Designing a minibinder for an archaeal exosome protein

The starting design is a 75-residue minibinder modelled against an exosome protein from the TACK group of archaea, possibly a single domain of it. It lays its first helix across the target's surface and pairs its third strand with one of the target's strands.

Target sequence: MSSARATSVEYTAFIHATEDHDKVLTAVLNVMPPRLRGRADISVEETHGHYENPITILRACFRNPDQASESLTWVLSNMPPEDRTFLAGRLDLHLDEKSRVYIRLDKQEAFLGRIKLSYGNDVIRVRFTFKGAKNEVKELLLLMLG

Starting design: MSKEHKSLISVVLKIIKRFGLEPKAKRLEENDGRVKFDITAKRKDGELKRITGRSNTKFTPEEIEQLKRTFGFED

Computed backbone of the complex, before any changes:
Amino acid sequence: MSSARATSVEYTAFIHATEDHDKVLTAVLNVMPPRLRGRADISVEETHGHYENPITILRACFRNPDQASESLTWVLSNMPPEDRTFLAGRLDLHLDEKSRVYIRLDKQEAFLGRIKLSYGNDVIRVRFTFKGAKNEVKELLLLMLG
Amino acid sequence: MSKEHKSLISVVLKIIKRFGLEPKAKRLEENDGRVKFDITAKRKDGELKRITGRSNTKFTPEEIEQLKRTFGFED
Repeated sequence: MSSARATSVEYTAFIHATEDHDKVLTAVLNVMPPRLRGRADISVEETHGHYENPITILRACFRNPDQASESLTWVLSNMPPEDRTFLAGRLDLHLDEKSRVYIRLDKQEAFLGRIKLSYGNDVIRVRFTFKGAKNEVKELLLLMLG
Repeated sequence: MSKEHKSLISVVLKIIKRFGLEPKAKRLEENDGRVKFDITAKRKDGELKRITGRSNTKFTPEEIEQLKRTFGFED
């Protein structure tokens, strides 16, 4: 039986100069459990990409293990079956040596209220940090993915 | 204020409005025009939340004063 537990989660999205800030914020909120959407700690960073184009980086974070676990359960249970199968089959590519799990979700689908796995460029990056060994995290995630 | 720096301010203001937050404590650090700020704000149910902002590009002195005025920072 796995003893791993999610302890924090961080959502990261880029806001490009041409994008509507409200739509990107909505997309980030939509991939959180509805109950938690107003409870995240928020970080906003302004920087420049290549050729001096402005980029705003939005980060939202839960550092409470109960909230992180609720967030993990919600995102995985709302992921379509084909995406859950795809993620389960490639889980080693999403898990690092520090027991962190990285999931990338389609930003446009998120704005529409859907959880959709993506490996493209226009994504919300979700990082879960776990307490527990890497193999225990993998066991937990495989069980949750079904 | 430049269009680039307005984005940072706009996003933070939208978060405060969207989450229904009441700012309670505000800190601003500035070094060579680069700003970093920290806002502690209260939700309607009393829970405190943290909003931080950071710029990796330089604000002019005028832009820093506008930032301070917008969010109520004082040094």

On the helix, the binder's Leu8, Val11, Val12, Ile15 and Phe19 cover a largely hydrophobic patch that includes the target's Leu25, Leu29, Ile42 and Val44. The binder's strand forms backbone hydrogen bonds along the target from Asp41 to Glu46, while its Asp45 and Glu47 make salt bridges with the target's Arg39.

All structures and binding effects here are computed, and none comes from an experiment. Each mutant carries replacements in the binder and is compared with the parent sequence, meaning the best design so far.

What does F19V+K49S+I51Y do to the starting design? Result: the mutant comes out far behind in the prediction. The binder's Phe19 rests against the target's Leu29, Arg37, Gly38 and Ile42, whereas the smaller valine reaches only Gly38. Serine gives up Lys49's salt bridge to the target's Asp41 and its hydrogen bond to the Arg39 backbone. Tyrosine still meets the target's Ile42. Shrinking two well-connected side chains together is a plausible cause.

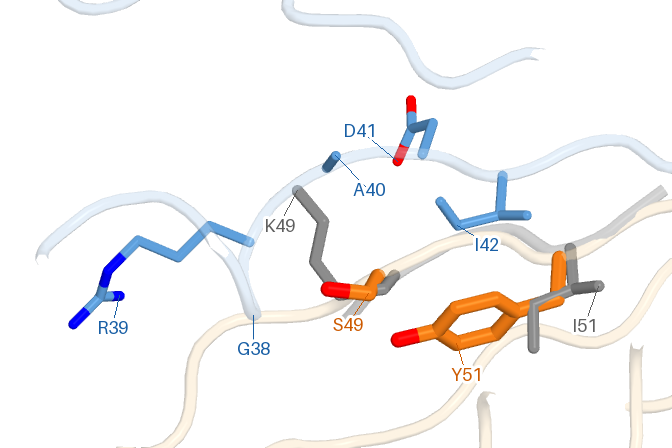
K49S and I51Y beside the target's Gly38 to Ile42, with old side chains gray, new ones orange and target residues blue. Each close-up shows one of several predicted models, with close polar atoms joined by dashes; the discussion ignores those that don't recur across predictions.

How does L8I+V11K+E47Q fare? Result: it falls far behind the parent sequence. Isoleucine keeps Leu8's contacts, but lysine puts a charge where the binder's Val11 sits against the target's Ile15, His21 and Val44. It finds a salt bridge with the target's Glu46 while leaving Ile15 and Val44. Glutamine, being neutral, loses the salt bridge to the target's Arg39. Either loss could contribute.

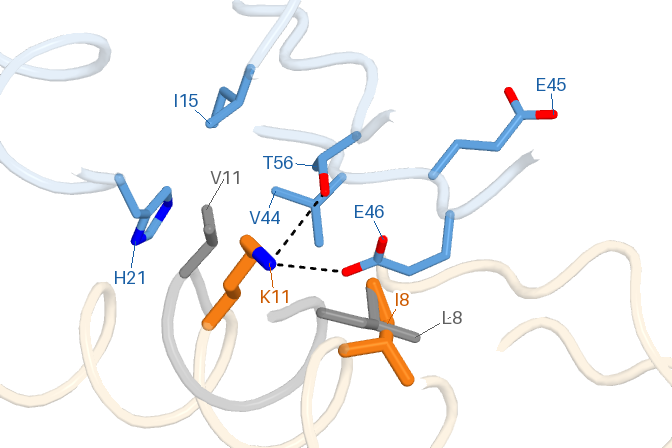
V11K and L8I near the target's Ile15, His21, Val44, Glu46 and Thr56.

What happens with E47K alone? Result: the prediction puts it behind. On the binder's third strand, a salt bridge to the target's Arg39 gives way to two positive charges close together. Neighbouring hydrogen bonds to the target's backbone also rearrange. Repulsion in place of attraction is the likely explanation.

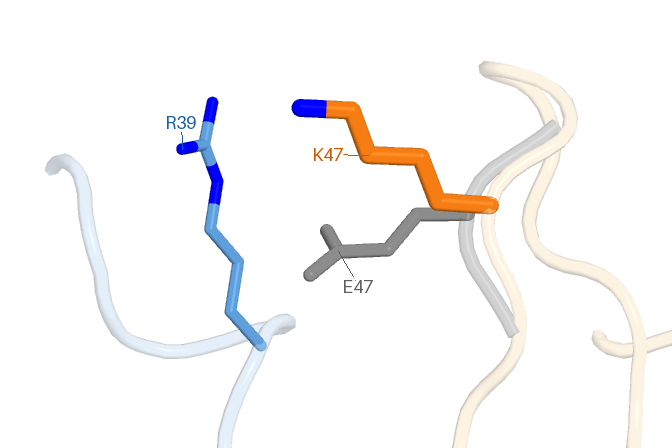
E47K next to the target's Arg39.

Where does E4R+K14A+T57Q land? Result: it comes out about level. Arginine makes no lasting contact where the binder's Glu4 touches the target's Glu46 and Pro54, and alanine drops Lys14's salt bridge to the target's Asp22. In the loop after the strand, glutamine adds a hydrogen bond to the target's His48 and contact with Glu46. The losses may be cheap, or offset by this gain. The parent sequence stays.

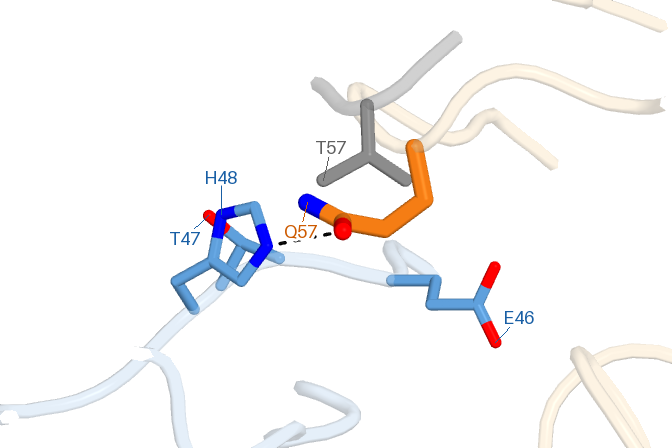
T57Q beside the target's Glu46, Thr47 and His48.

And E47R? Result: this mutant comes out behind. Like lysine, arginine sets a positive charge near the target's Arg39 in place of a salt bridge, and the binder's Asp45 loses its own bridge to that residue too. Two single replacements now suggest that a positive charge is unwelcome here.

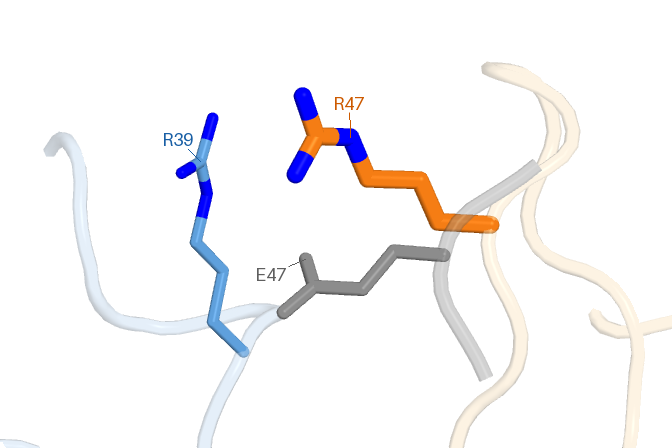
E47R alongside the target's Arg39.

What comes of V11T+E47K+I51L? Result: it trails the parent sequence in the prediction. Threonine, similar in shape to the binder's Val11 but polar, hydrogen-bonds to the target's His21 and keeps Val44 while losing Ile15. Leucine preserves the contact with the target's Ile42. Lys47 again faces the target's Arg39, and since that replacement is unfavorable alone, the other two cannot be judged.

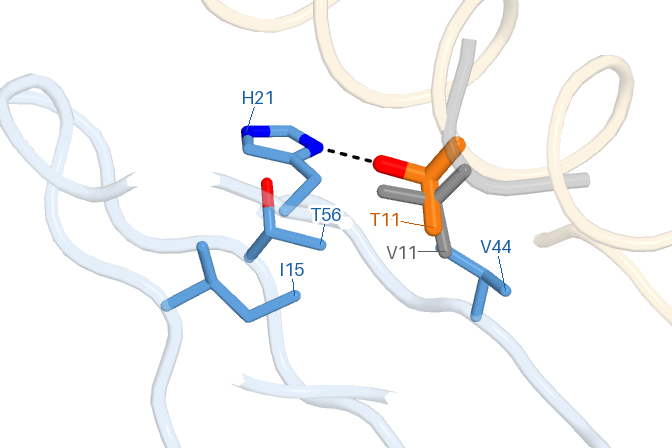
V11T among the target's Ile15, His21, Val44 and Thr56.

How does the helix take V11I+K14A+R18I+F19L? Result: the prediction is essentially unchanged. The binder's Ile11 lies against the target's His21, Val44 and Thr56, and Leu19 retains Leu29 and Gly38. Ala14 hardly reaches the target, while Ile18 keeps Leu25 but gives up the arginine's hydrogen bonds to Thr26 and the Asp22 backbone. This face seems to tolerate a different set of hydrophobic side chains. None is carried forward.

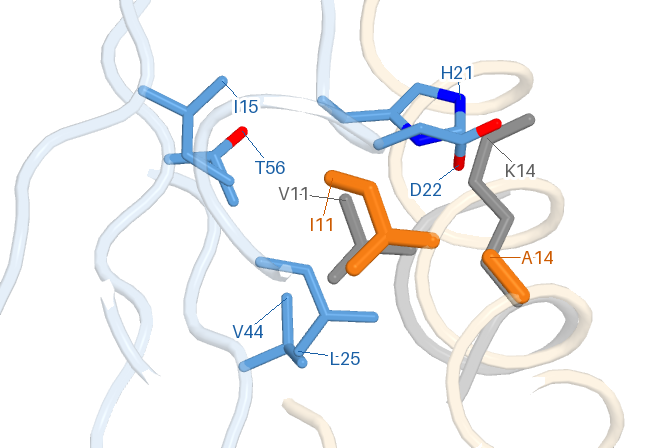
V11I and K14A near the target's Ile15, His21, Asp22, Leu25, Val44 and Thr56.

What is the effect of S7R? Result: it comes out ahead in the prediction. The binder's Ser7 hydrogen-bonds to the target's His21 and Thr56. Arginine instead stretches over the target's Ile15 and Ala17 and hydrogen-bonds to the backbone of His16 and Ala17. A long side chain tipped with hydrogen-bond donors appears to suit this spot, even though the binder's Lys14 loses its salt bridge. This mutant becomes the parent sequence.

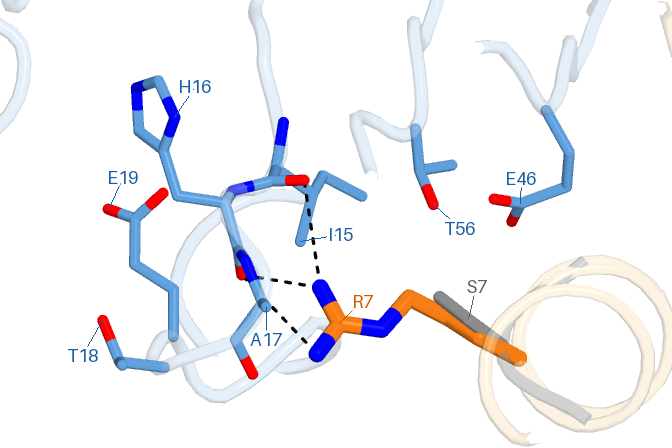
S7R beside the target's Ile15 to Glu19, Glu46 and Thr56.

What follows from R7Q+F19Y+G53E? Result: the mutant ends up far behind. No reliable binding arrangement is predicted, so there are no new contacts to read. It removes the binder's Arg7, adds a hydroxyl to the ring facing the target's Leu29 and Ile42, and puts a charged side chain where Gly53 grazes the target's Val44. Any of these could be responsible.

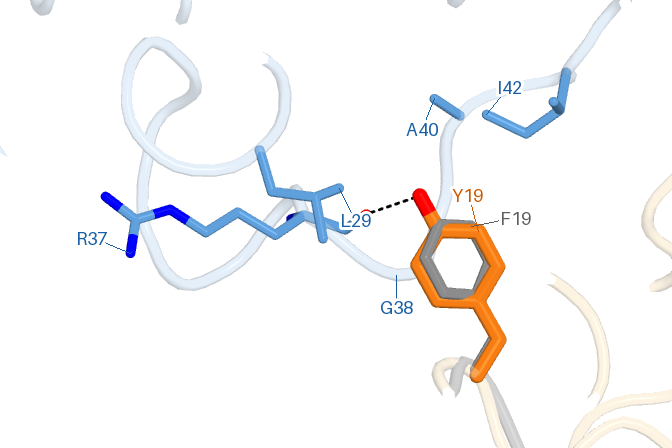
F19Y with the target's Leu29, Arg37, Gly38, Ala40 and Ile42.

How does R50K+T52I+T57F compare? Result: it draws level with the parent sequence, which is retained. The binder's positions 50 and 52 keep their hydrogen bonds to the target's Asp41, Ile42 and Val44, as might be expected of bonds made by the binder's backbone. Phenylalanine extends Thr57's contact with the target's His48 to Glu46, Thr47 and Pro54, yet the broader contact brings no net predicted gain.

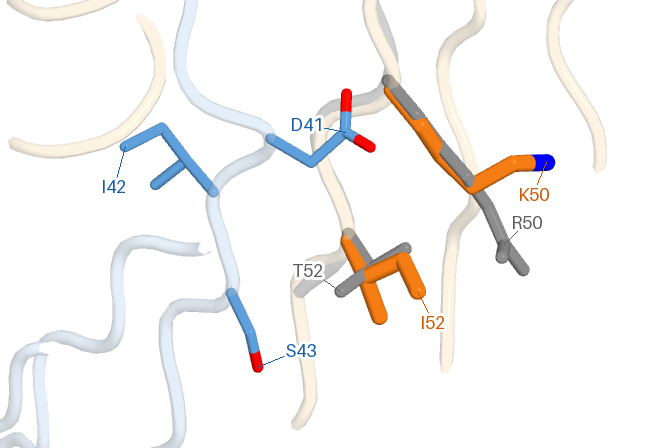
T52I and R50K along the target's Asp41, Ile42 and Ser43.

What about E4Y+L8R+K14Y? Result: the prediction places it far behind. The binder's Tyr4 keeps the contacts with the target's Glu46 and Pro54, and Tyr14 exchanges His21 for Leu25 while staying on Asp22. Arg8 gains a salt bridge to the target's Glu46, but the binder's Val11 and Val12 both lose Val44. Disturbed hydrophobic packing may outweigh the new ion pair, though no replacement is tested separately.

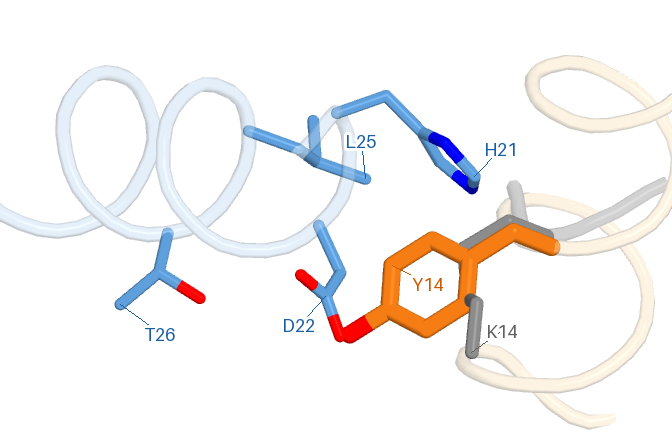
K14Y near the target's His21, Asp22, Leu25 and Thr26.

Where does R43I+D45N+N56D leave the design? Result: it comes out behind. Isoleucine removes a positive charge near the target's Arg39, but also Arg43's hydrogen bond to the Gly38 backbone. Asparagine loses the binder's Asp45 salt bridge to Arg39. At binder position 56, aspartate drops the hydrogen bond to the target's Glu45 and brings a negative charge to an acidic stretch. The lost polar contacts probably cost more than the relieved repulsion returns.

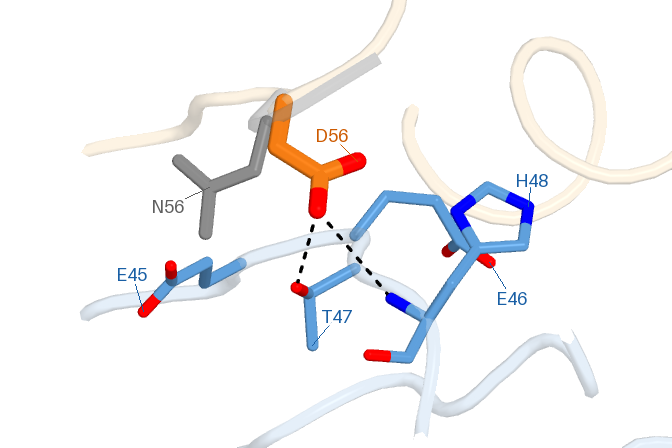
N56D beside the target's Glu45 to His48.

What does E4S+S10A+K14S do to the helix? Result: this mutant moves ahead in the prediction. The binder's Ser4 hydrogen-bonds to the target's Glu46, where previously one acid sat against another. Ser14 hydrogen-bonds to the target's Asp22, while Ala10 gives up a hydrogen bond to His21. Small hydroxyl side chains may suit these two acids, although the credit cannot be divided. All three replacements enter the parent sequence.

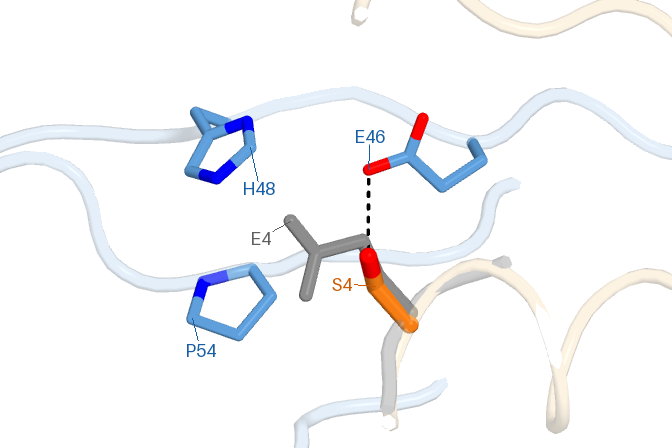
E4S near the target's Glu46, His48 and Pro54.

How does R50Y+R54H+T57N turn out? Result: it finishes behind. The binder's strand stays paired, Tyr50 adds contact with the target's Asp41, and Asn57 adds a hydrogen bond to His48. Histidine, however, lacks the salt bridge that Arg54 makes with the target's Glu45 in this parent sequence. That loss may contribute, but the contacts do not settle the cause.

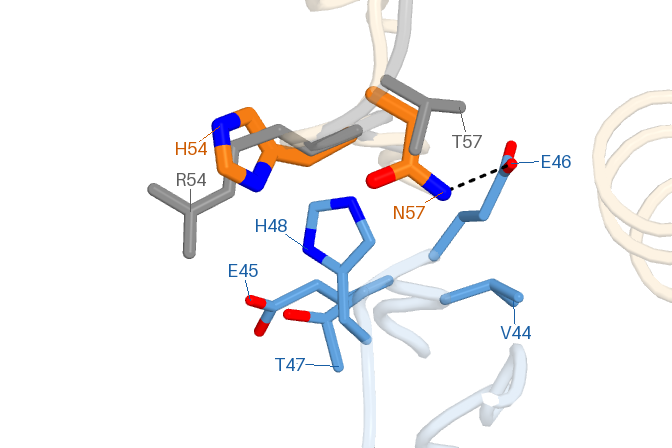
T57N and R54H along the target's Val44 to His48.

What happens with R7H+E47D+R50Y+N56L? Result: the parent sequence stays ahead of it in the prediction. The binder's His7 keeps the hydrogen bond that Arg7 now makes to the target's Thr56 and touches Ile15 and Ala17. Asp47 preserves the salt bridge to the target's Arg39, and Tyr50 leans on Asp41. Leucine cannot supply Asn56's side-chain hydrogen bonds to the target's Glu45 and Thr47. Hydrophobic contacts also thin out, with the binder's Ile15 leaving Leu25 and its Phe19 leaving Ile42, so several causes are possible.

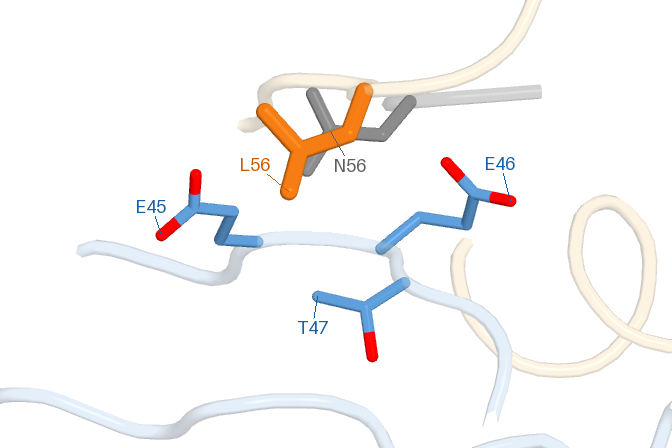
N56L against the target's Glu45, Glu46 and Thr47.

And S14L+R50K+N56H? Result: it comes out neither ahead nor behind. Leucine trades the binder's Ser14 hydrogen bond for packing against the target's His21, Asp22 and Leu25. Lys50 maintains the strand pairing, and His56 still hydrogen-bonds to the target's Glu45. The binder's Arg54 loses its bridge to Glu45 with no net penalty, so that bridge seems dispensable. The parent sequence is kept.

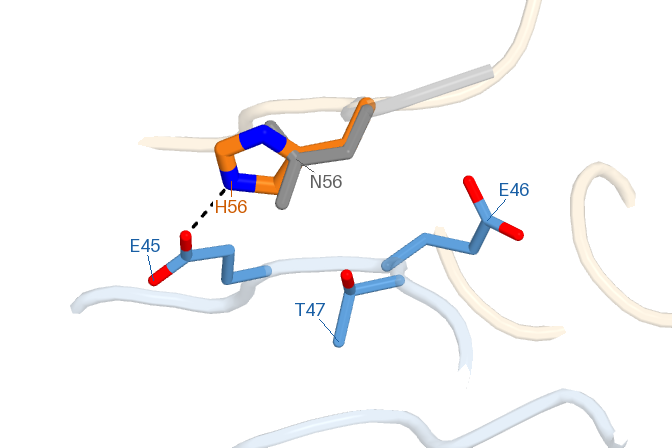
N56H next to the target's Glu45, Glu46 and Thr47.

What does K49I+T52I+T57S+E65A bring? Result: it comes out ahead in the prediction and becomes the parent sequence. The binder's Ile49 rests against the target's Arg39, giving up the lysine's hydrogen bond there and its salt bridge to Asp41. Ile52 keeps the backbone pairing, Ser57 hydrogen-bonds to the target's Glu46 through both side chain and backbone, and position 65 on the second helix stays clear of the target. The binder's Arg7 also picks up backbone hydrogen bonds to His16 and Glu19. Isoleucine generally favors strands, and Ile49 removes a positive charge near Arg39. Both effects may help, but neither is isolated.

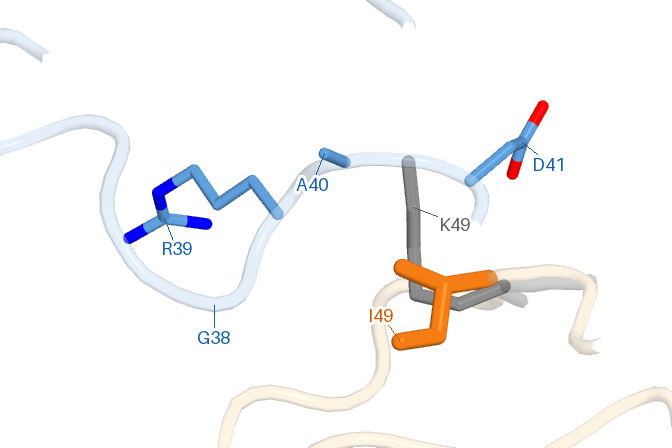
K49I beside the target's Gly38 to Asp41.

This mutant is the best design overall, carrying E4S+S7R+S10A+K14S+K49I+T52I+T57S+E65A. It comes out far ahead of the starting design in the prediction, with a confidently modelled interface.

Final design: MSKSHKRLIAVVLSIIKRFGLEPKAKRLEENDGRVKFDITAKRKDGELIRIIGRSNSKFTPEEIAQLKRTFGFED

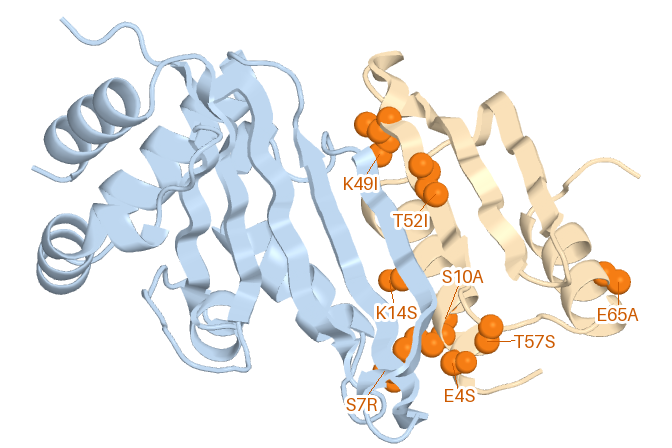
The whole final complex, with the target pale blue, the binder pale orange and side chains that differ from the start as orange spheres.

For this target, the predictions favor a helix with hydrophobic side chains at binder positions 8, 11, 12, 15 and 19, covering the target's Leu25, Leu29, Ile42 and Val44. Arginine at binder position 7, reaching the target's backbone around His16, is the one gain traced to a single replacement. Serines at binder positions 4, 14 and 57 fit beside the target's Glu46 and Asp22, though position 14 accepts other residues.

The predictions also favor a strand paired with the target from Asp41 to Glu46, with isoleucines at binder positions 49, 51 and 52, acids at 45 and 47 facing the target's Arg39, and a hydrogen-bond donor at 56 for its Glu45. The clearest thing to avoid is a positive charge at binder position 47. Charges at 8 or 11, and valine or tyrosine at 19, are also suspect, although they appear only alongside other replacements in mutants predicted to fall far behind.